The starting design was an antibody Fv modelled against a DUF2442 domain-containing protein from Pseudomonadota, with loops from both chains resting on the target. All structures and binding effects described here were computed, and none was measured.

Target sequence: MPPWKALELDWEVVEARVLAHGVFKVKFADGLEGVVRFAPSAYRGVFAKLRDPAEFNKLYVNDYFVTWPGELDLAPDAMHHFIKESGEWLLQ

Starting design, numbered sequentially along each chain: VH: DVQLKQSGSSLVQPSQSLSVTCTVSGFYLRFYRVHWVRQSPGKGLEWLGVIYRDGRTKYNAAFISRLSITKDNSKSQVFFKMNSLQARDTAIYYCARSHSAYGAGLYSEYWGQGTSVTVSS VL: DIQVTQTPSSLSASLGGKVTITCKTSQDIYDGLAWYQHKPGKGPRLLIHYSDTLQPGIPSRFSGSGSGRDYSFSISNLEPEDIATYYCLQDYSGYTFGGGTKLEIK

Computed backbone of the complex, before any changes:
Amino acid sequence: MPPWKALELDWEVVEARVLAHGVFKVKFADGLEGVVRFAPSAYRGVFAKLRDPAEFNKLYVNDYFVTWPGELDLAPDAMHHFIKESGEWLLQ
Amino acid sequence: DVQLKQSGSSLVQPSQSLSVTCTVSGFYLRFYRVHWVRQSPGKGLEWLGVIYRDGRTKYNAAFISRLSITKDNSKSQVFFKMNSLQARDTAIYYCARSHSAYGAGLYSEYWGQGTSVTVSS
Amino acid sequence: DIQVTQTPSSLSASLGGKVTITCKTSQDIYDGLAWYQHKPGKGPRLLIHYSDTLQPGIPSRFSGSGSGRDYSFSISNLEPEDIATYYCLQDYSGYTFGGGTKLEIK
Repeated sequence: MPPWKALELDWEVVEARVLAHGVFKVKFADGLEGVVRFAPSAYRGVFAKLRDPAEFNKLYVNDYFVTWPGELDLAPDAMHHFIKESGEWLLQ
Repeated sequence: DVQLKQSGSSLVQPSQSLSVTCTVSGFYLRFYRVHWVRQSPGKGLEWLGVIYRDGRTKYNAAFISRLSITKDNSKSQVFFKMNSLQARDTAIYYCARSHSAYGAGLYSEYWGQGTSVTVSS
Repeated sequence: DIQVTQTPSSLSASLGGKVTITCKTSQDIYDGLAWYQHKPGKGPRLLIHYSDTLQPGIPSRFSGSGSGRDYSFSISNLEPEDIATYYCLQDYSGYTFGGGTKLEIK
């Protein structure tokens, strides 16, 4: 096992759960927790399907990433950065 | 700072294979998708394929029979191989990192410098 | 497969002028469209994503608009450094570049 695979990075996502349509809570390997919110403008391109709450609710953690079916995911290092800086990440 | 450095230019004979290595720095390769795109005189920019974070790939249907993208996260390297090159494959080949904020789309501000490939006639 | 038709294939315009390039898609892509500038000897440069959102550091004389299947890109106050080939990219389902528009300044 490579050393970097055996180590948790600060911003590896370990838990995520939906709080409401367009809102989920996330916990990182370093214990940081925060909220991610989808502004109405975020539902564009590949994210357009998440305007349906049933699709949004399919969120899960896959290999330390927040993921939805269809190869749709969010970069955990960016998410960690904004949550550490301001307590939440507002996707627009 | 984010960098993608590609192996140098190639002169390839018809029917032979192309191999390009994209070596990355300034980010952890296991957390980003890497796309391959080429620019040819006849067709402009063409998307060739992507390697996902977990090592799975998706290829442009026109290239799927002769294209292979792999990576080694420990070396921070992505390997592009295309077989059976012909004159029409003469192009500049680029690797590009996915955007950090959205992860899903190709739109990327970080590109390799390009690898010029000439297929002799 | 989503088809992308970019028009025109080439443009010639005067310094200080304005040009407009269009991309039409074979289905709705929900603003999943980006615009790139490509110059010889350099990697492609992202100008606009999500149809109308300017990348940081890109001058406001570049603009994008559109929705559904019809998207437009414009450059106002043309400058010599704008000589390039411009491409749209849909990335809603798969990844498809438009055919490109070669811009010349006369």

Heavy-chain Tyr28 and Phe31 lay on a hydrophobic patch around target Trp11, while heavy-chain Arg33, Arg53 and Arg56 faced the target's acidic Glu71 and Asp73. The light chain covered the stretch from target Arg44 to Ala48. Each trial was built on, and compared with, the best design so far, called the current lead.

The first trial changed heavy-chain tyrosine 52, which packed against target Glu71, to lysine. Predicted binding stayed about level, and the swap was set aside. Lysine kept the contact and added a salt bridge, whose benefit may have been offset by the cost of drawing charged groups out of water.

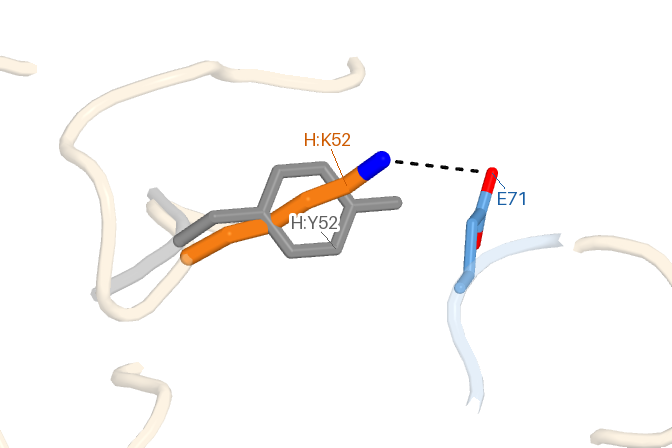
Heavy-chain tyrosine 52 to lysine beside target Glu71, with the old side chain gray, the new one orange and target residues blue. In every panel, a dashed line is a polar contact in that particular model; the text follows the consensus of the predictions, so the two can differ.

Trial 2 combined light-chain aspartate 31 to serine, tyrosine 50 to asparagine and tyrosine 92 to leucine. The first two had rested against target Arg44, the third against Gly45. The set was predicted to leave binding essentially unchanged and was not kept. Each replacement held its partner, and Asn50 added a backbone hydrogen bond to Arg44, suggesting that this edge accepted varied side chains.

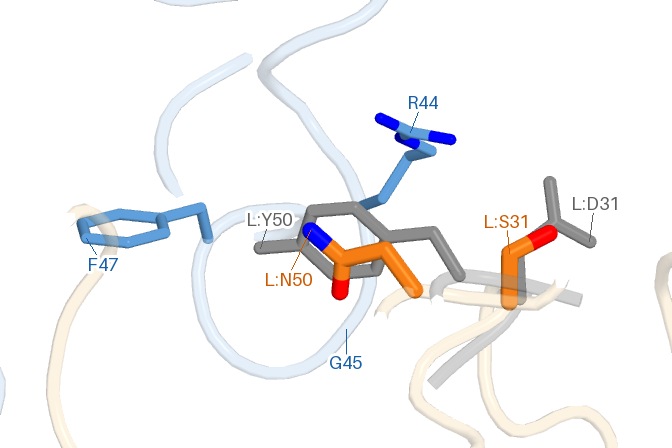
Light-chain tyrosine 50 to asparagine and aspartate 31 to serine, with target Arg44, Gly45 and Phe47.

Next came light-chain tyrosine 30 to glycine. The tyrosine packed against target Ala48, and its backbone hydrogen-bonded to that of Gly45. This swap was predicted to diminish binding greatly and was dropped. No reliable pose emerged, perhaps because glycine both removed the packing and loosened the loop presenting that backbone bond.

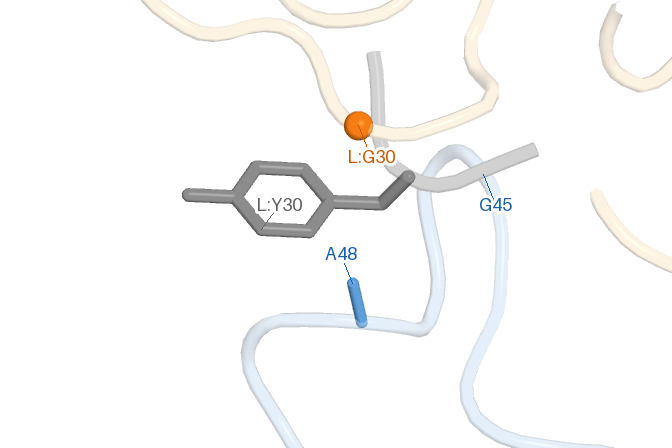
Light-chain tyrosine 30 to glycine, with target Gly45 and Ala48.

Trial 4 changed heavy-chain aspartate 54, which had no consistent target contact, to threonine. A boost in binding was predicted, and the variant became the current lead. Thr54 packed against target Glu71 and hydrogen-bonded to it, while heavy-chain Arg53 gained hydrogen bonds to target Asn62 and Thr67, though some contacts elsewhere lapsed. A neutral hydroxyl probably suited Glu71 better than another negative charge.

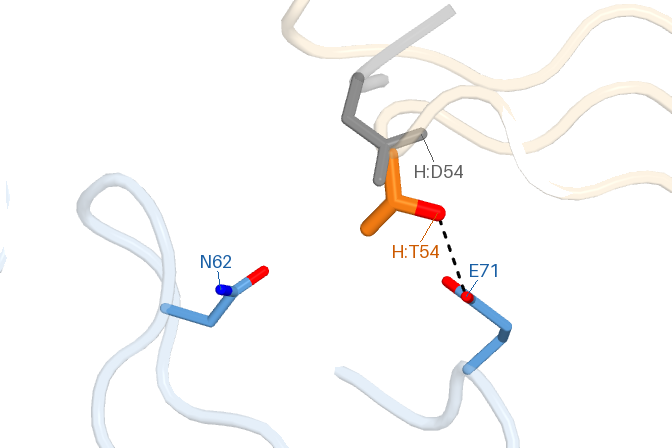
Heavy-chain aspartate 54 to threonine, with target Asn62 and Glu71.

Trial 5 made three heavy-chain swaps: arginine 33 to serine, tyrosine 52 to serine and glycine 103 to leucine. Arg33 had hydrogen-bonded to the backbone of target Glu71, Tyr52 had packed against that residue, and Gly103 had grazed target Phe47. Together they were predicted to diminish binding and were discarded. The serines made little or no contact, leucine gained nothing, and heavy-chain Thr54 lost Glu71. Reduced coverage of Glu71 was a plausible cause, though no swap was isolated.

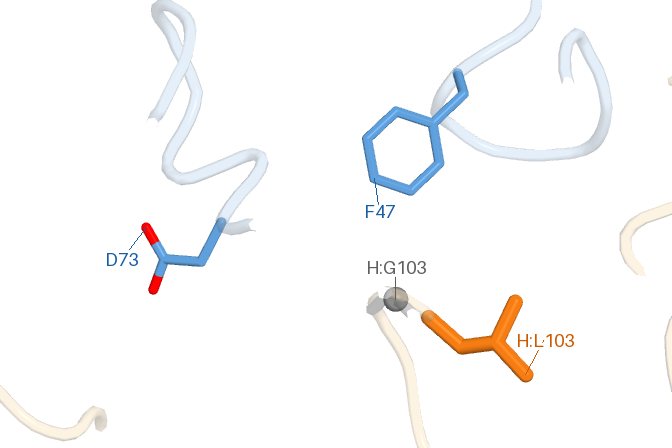
Heavy-chain glycine 103 to leucine, with target Phe47 and Asp73.

Trial 6 joined heavy-chain glycine 103 to isoleucine with light-chain glycine 32 to glutamine and tyrosine 50 to arginine. The glycines had only brushed target Phe47 and Gly45, respectively, while the tyrosine lay against Arg44. Predicted binding fell sharply, so the current lead stood. Ile103 found no steady partner, and Gln32 packed against Gly45. Arg50 hydrogen-bonded to the backbone of target Gln92 but sat near the positive Arg44. Repulsion may have contributed, as may crowding where the glycines had been.

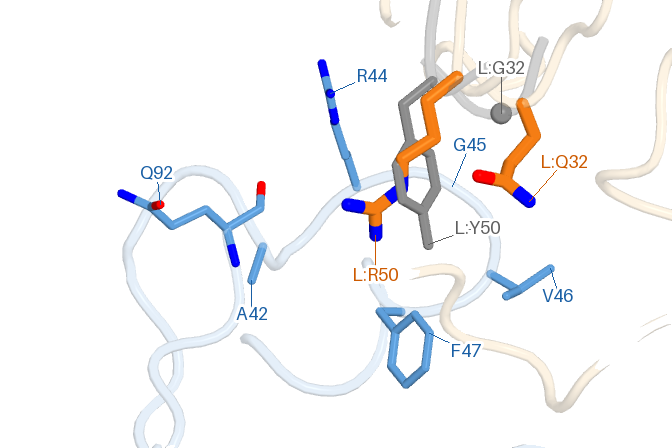
Light-chain tyrosine 50 to arginine and glycine 32 to glutamine, with the target's Arg44 to Phe47 stretch and Gln92.

In trial 7, heavy-chain threonine 54, which packed against and hydrogen-bonded to target Glu71, was changed to isoleucine. This was predicted to diminish binding, and threonine stayed. Isoleucine preserved the packing but could not form the bond, and heavy-chain Arg53 lost a hydrogen bond to target Asn62. Since both side chains are branched, the comparison pointed to the hydroxyl as the useful feature.

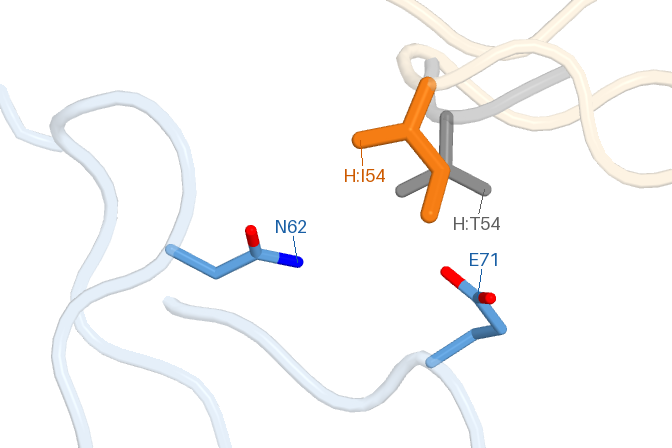
Heavy-chain threonine 54 to isoleucine, with target Asn62 and Glu71.

Trial 8 changed heavy-chain arginine 53 to tyrosine. The arginine hydrogen-bonded to target Asn62 and Thr67, lay against Phe65 and formed a salt bridge with Asp73. The swap diminished predicted binding and was not adopted. Tyrosine still reached Phe65 and hydrogen-bonded to Asp73, but the other bonds disappeared, along with heavy-chain Thr54's hold on target Glu71. One hydroxyl apparently could not replace arginine's charge and multiple donors.

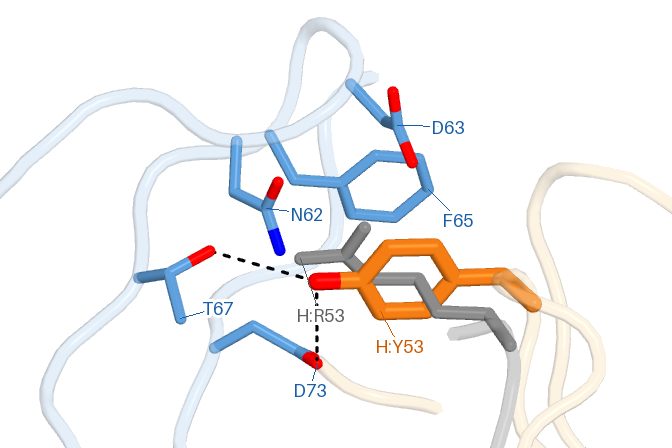
Heavy-chain arginine 53 to tyrosine, with target Asn62, Phe65, Thr67 and Asp73.

Trial 9 combined heavy-chain tyrosine 28 to arginine, heavy-chain tyrosine 52 to aspartate and light-chain tyrosine 30 to phenylalanine. These had touched target Trp4, Glu71, and Gly45 with Ala48, respectively. The combination was predicted to diminish binding severely and was abandoned. Arg28 spread over the target's N-terminal segment and Phe30 kept the old contacts, but Asp52 put a negative charge beside Glu71, and neighbouring hydrogen bonds broke. That repulsion was the likeliest culprit, though it was not tested alone.

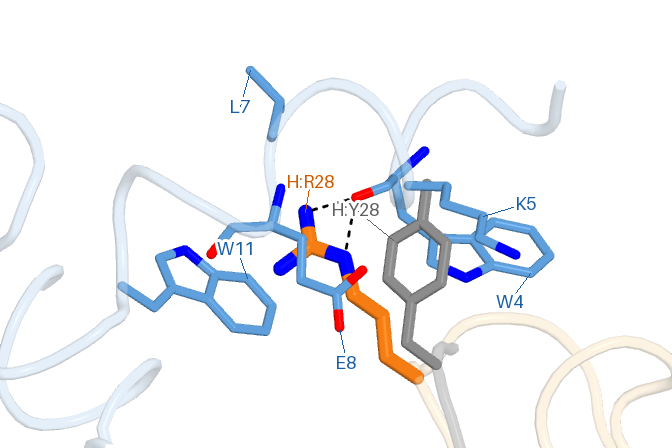
Heavy-chain tyrosine 28 to arginine, with the old binder laid onto the new pose and target Trp4, Leu7, Glu8 and Trp11 drawn.

Light-chain isoleucine 29, which scarcely reached target Gly45, was changed to tyrosine in trial 10. A steep drop in binding was predicted, and isoleucine remained. The variant had no dependable pose, so contacts could not explain the result. A bulky ring may have distorted the loop from within.

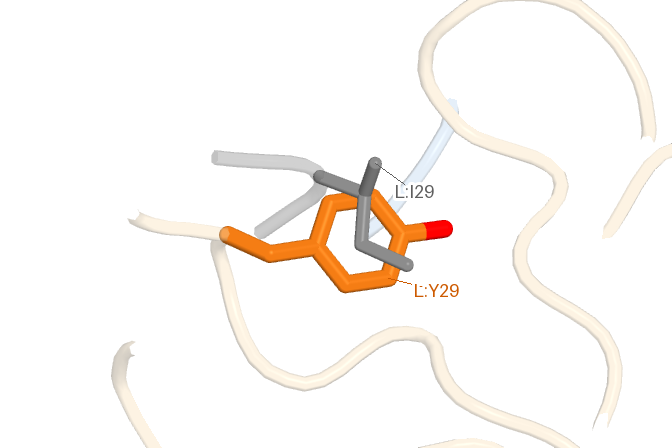
Light-chain isoleucine 29 to tyrosine, with no target residue near enough to draw.

Trial 11 brought together heavy-chain phenylalanine 31 to tryptophan, heavy-chain arginine 53 to valine and light-chain aspartate 31 to tryptophan. Phe31 had packed against target Trp11 and Phe65, Arg53 had bridged target Asn62 and Asp73, and Asp31 had touched target Arg44. These swaps were predicted to diminish binding greatly, and none was kept. With no trustworthy pose the cause stayed open, although losing the arginine was a reasonable suspect given trial 8.

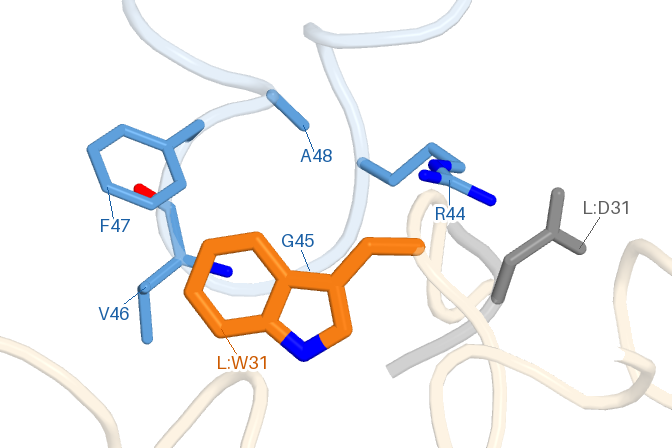
Light-chain aspartate 31 to tryptophan, with the variant laid onto the earlier pose and target Arg44 to Ala48 drawn.

Trial 12 changed light-chain tyrosine 30, the partner of target Gly45 and Ala48, to glutamate. Predicted binding hardly moved, and tyrosine was retained. Glutamate preserved the backbone bond and packing and added a salt bridge to target Arg51. Read alongside the glycine swap, this suggested that the position needed a side chain, though not necessarily a ring.

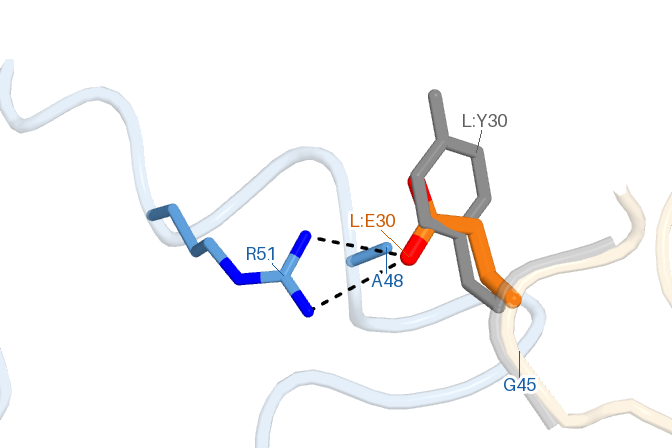
Light-chain tyrosine 30 to glutamate, with target Gly45, Ala48 and Arg51.

In trial 13, light-chain isoleucine 29, at the fringe of target Gly45, became methionine. No appreciable change in binding was predicted, and the current lead stood. Methionine made equally little contact, and its flexible chain presumably fitted where tyrosine's rigid ring had not.

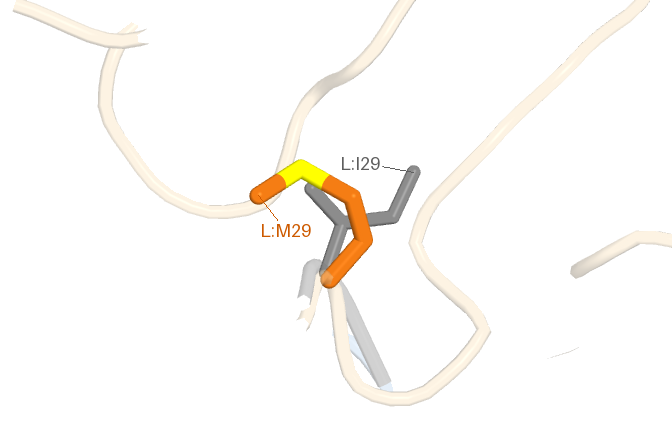
Light-chain isoleucine 29 to methionine, with no target residue within drawing range.

Trial 14 changed heavy-chain arginine 56 to asparagine. In the current lead, this arginine packed against target Glu71 without its original salt bridge. The swap was predicted to boost binding and was carried forward. Asn56 hydrogen-bonded to Glu71, and heavy-chain Phe31 picked up target Leu9. A short donor probably met the carboxylate at less cost than a long, mobile one.

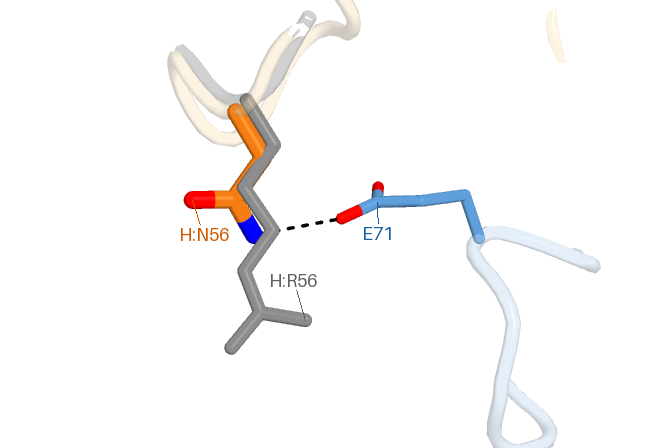
Heavy-chain arginine 56 to asparagine, with target Glu71.

Trial 15 changed heavy-chain phenylalanine 31, which lay against target Leu9, Trp11 and Phe65, to tyrosine. Binding was predicted to hold steady, so phenylalanine stayed. Tyrosine traded Leu9 for Leu7 and kept both aromatic partners, suggesting that the ring did the work.

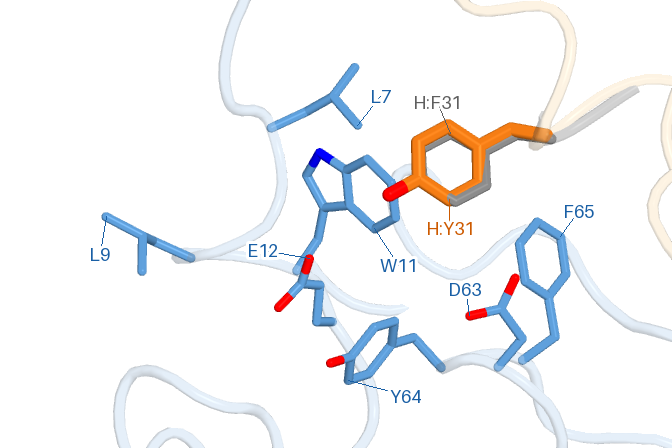
Heavy-chain phenylalanine 31 to tyrosine, with target Leu7, Leu9, Trp11 and Phe65.

Trial 16 combined heavy-chain arginine 33 to aspartate, heavy-chain serine 100 to proline and light-chain tyrosine 50 to phenylalanine. Arg33 had bonded to the backbone of target Glu71 and paired with Asp73, Ser100 had hydrogen-bonded to Asp73, and Tyr50 had rested on target Arg44. The trio was predicted to boost binding and became the current lead. Pro100 packed against Asp73, Phe50 reached target Phe47 as well as Arg44, and heavy-chain Tyr102 gained packing and a backbone hydrogen bond at target Ala42. Asp33, however, sat near the like-charged Asp73. Better packing and a stiffer loop may have outweighed that repulsion, but no single swap could be credited.

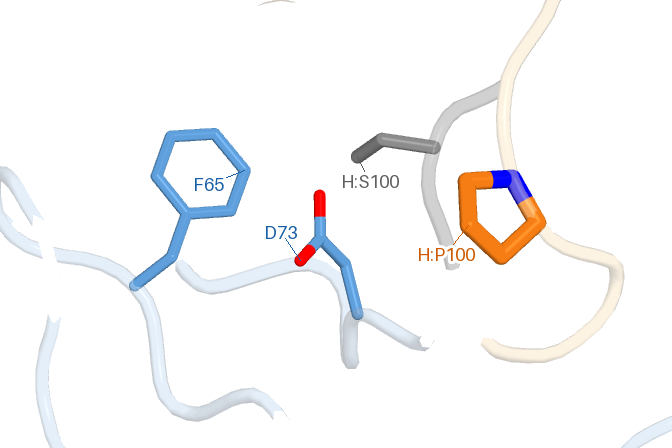
Heavy-chain serine 100 to proline, with target Phe65 and Asp73.

That variant was the best overall, carrying heavy-chain Asp33, Thr54, Asn56 and Pro100 and light-chain Phe50. Its interface was confidently modelled, and it was predicted to bind far better than the starting design.

Final design: VH: DVQLKQSGSSLVQPSQSLSVTCTVSGFYLRFYDVHWVRQSPGKGLEWLGVIYRTGNTKYNAAFISRLSITKDNSKSQVFFKMNSLQARDTAIYYCARSHPAYGAGLYSEYWGQGTSVTVSS VL: DIQVTQTPSSLSASLGGKVTITCKTSQDIYDGLAWYQHKPGKGPRLLIHFSDTLQPGIPSRFSGSGSGRDYSFSISNLEPEDIATYYCLQDYSGYTFGGGTKLEIK

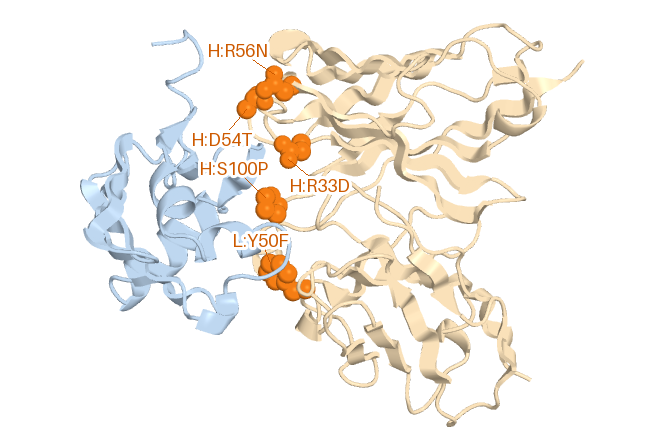
The whole final complex, with the target pale blue, the binder pale orange and side chains differing from the start as orange spheres.

For this target, the predictions favored small, neutral hydrogen-bond donors at heavy-chain positions 54 and 56, facing target Glu71, and arginine at heavy-chain 53, spanning target Asn62, Phe65 and Asp73. Aromatic rings carried much of the modelled packing: heavy-chain position 31 by target Trp11 and Phe65, and heavy-chain Tyr102 (never varied) with light-chain Phe50 around target Phe47. Light-chain position 30 suited a side chain that covered target Ala48 while its backbone bonded to Gly45.

The predictions argued against glycine at light-chain 30, a bulky ring at light-chain 29, and loss of the heavy-chain 54 hydroxyl or the heavy-chain 53 arginine. Less certainly, since the evidence came from combined swaps, they discouraged large residues at heavy-chain 103 and like charges beside target Glu71 or Arg44, although one beside Asp73 was tolerated. Extra salt bridges alone brought no predicted gain.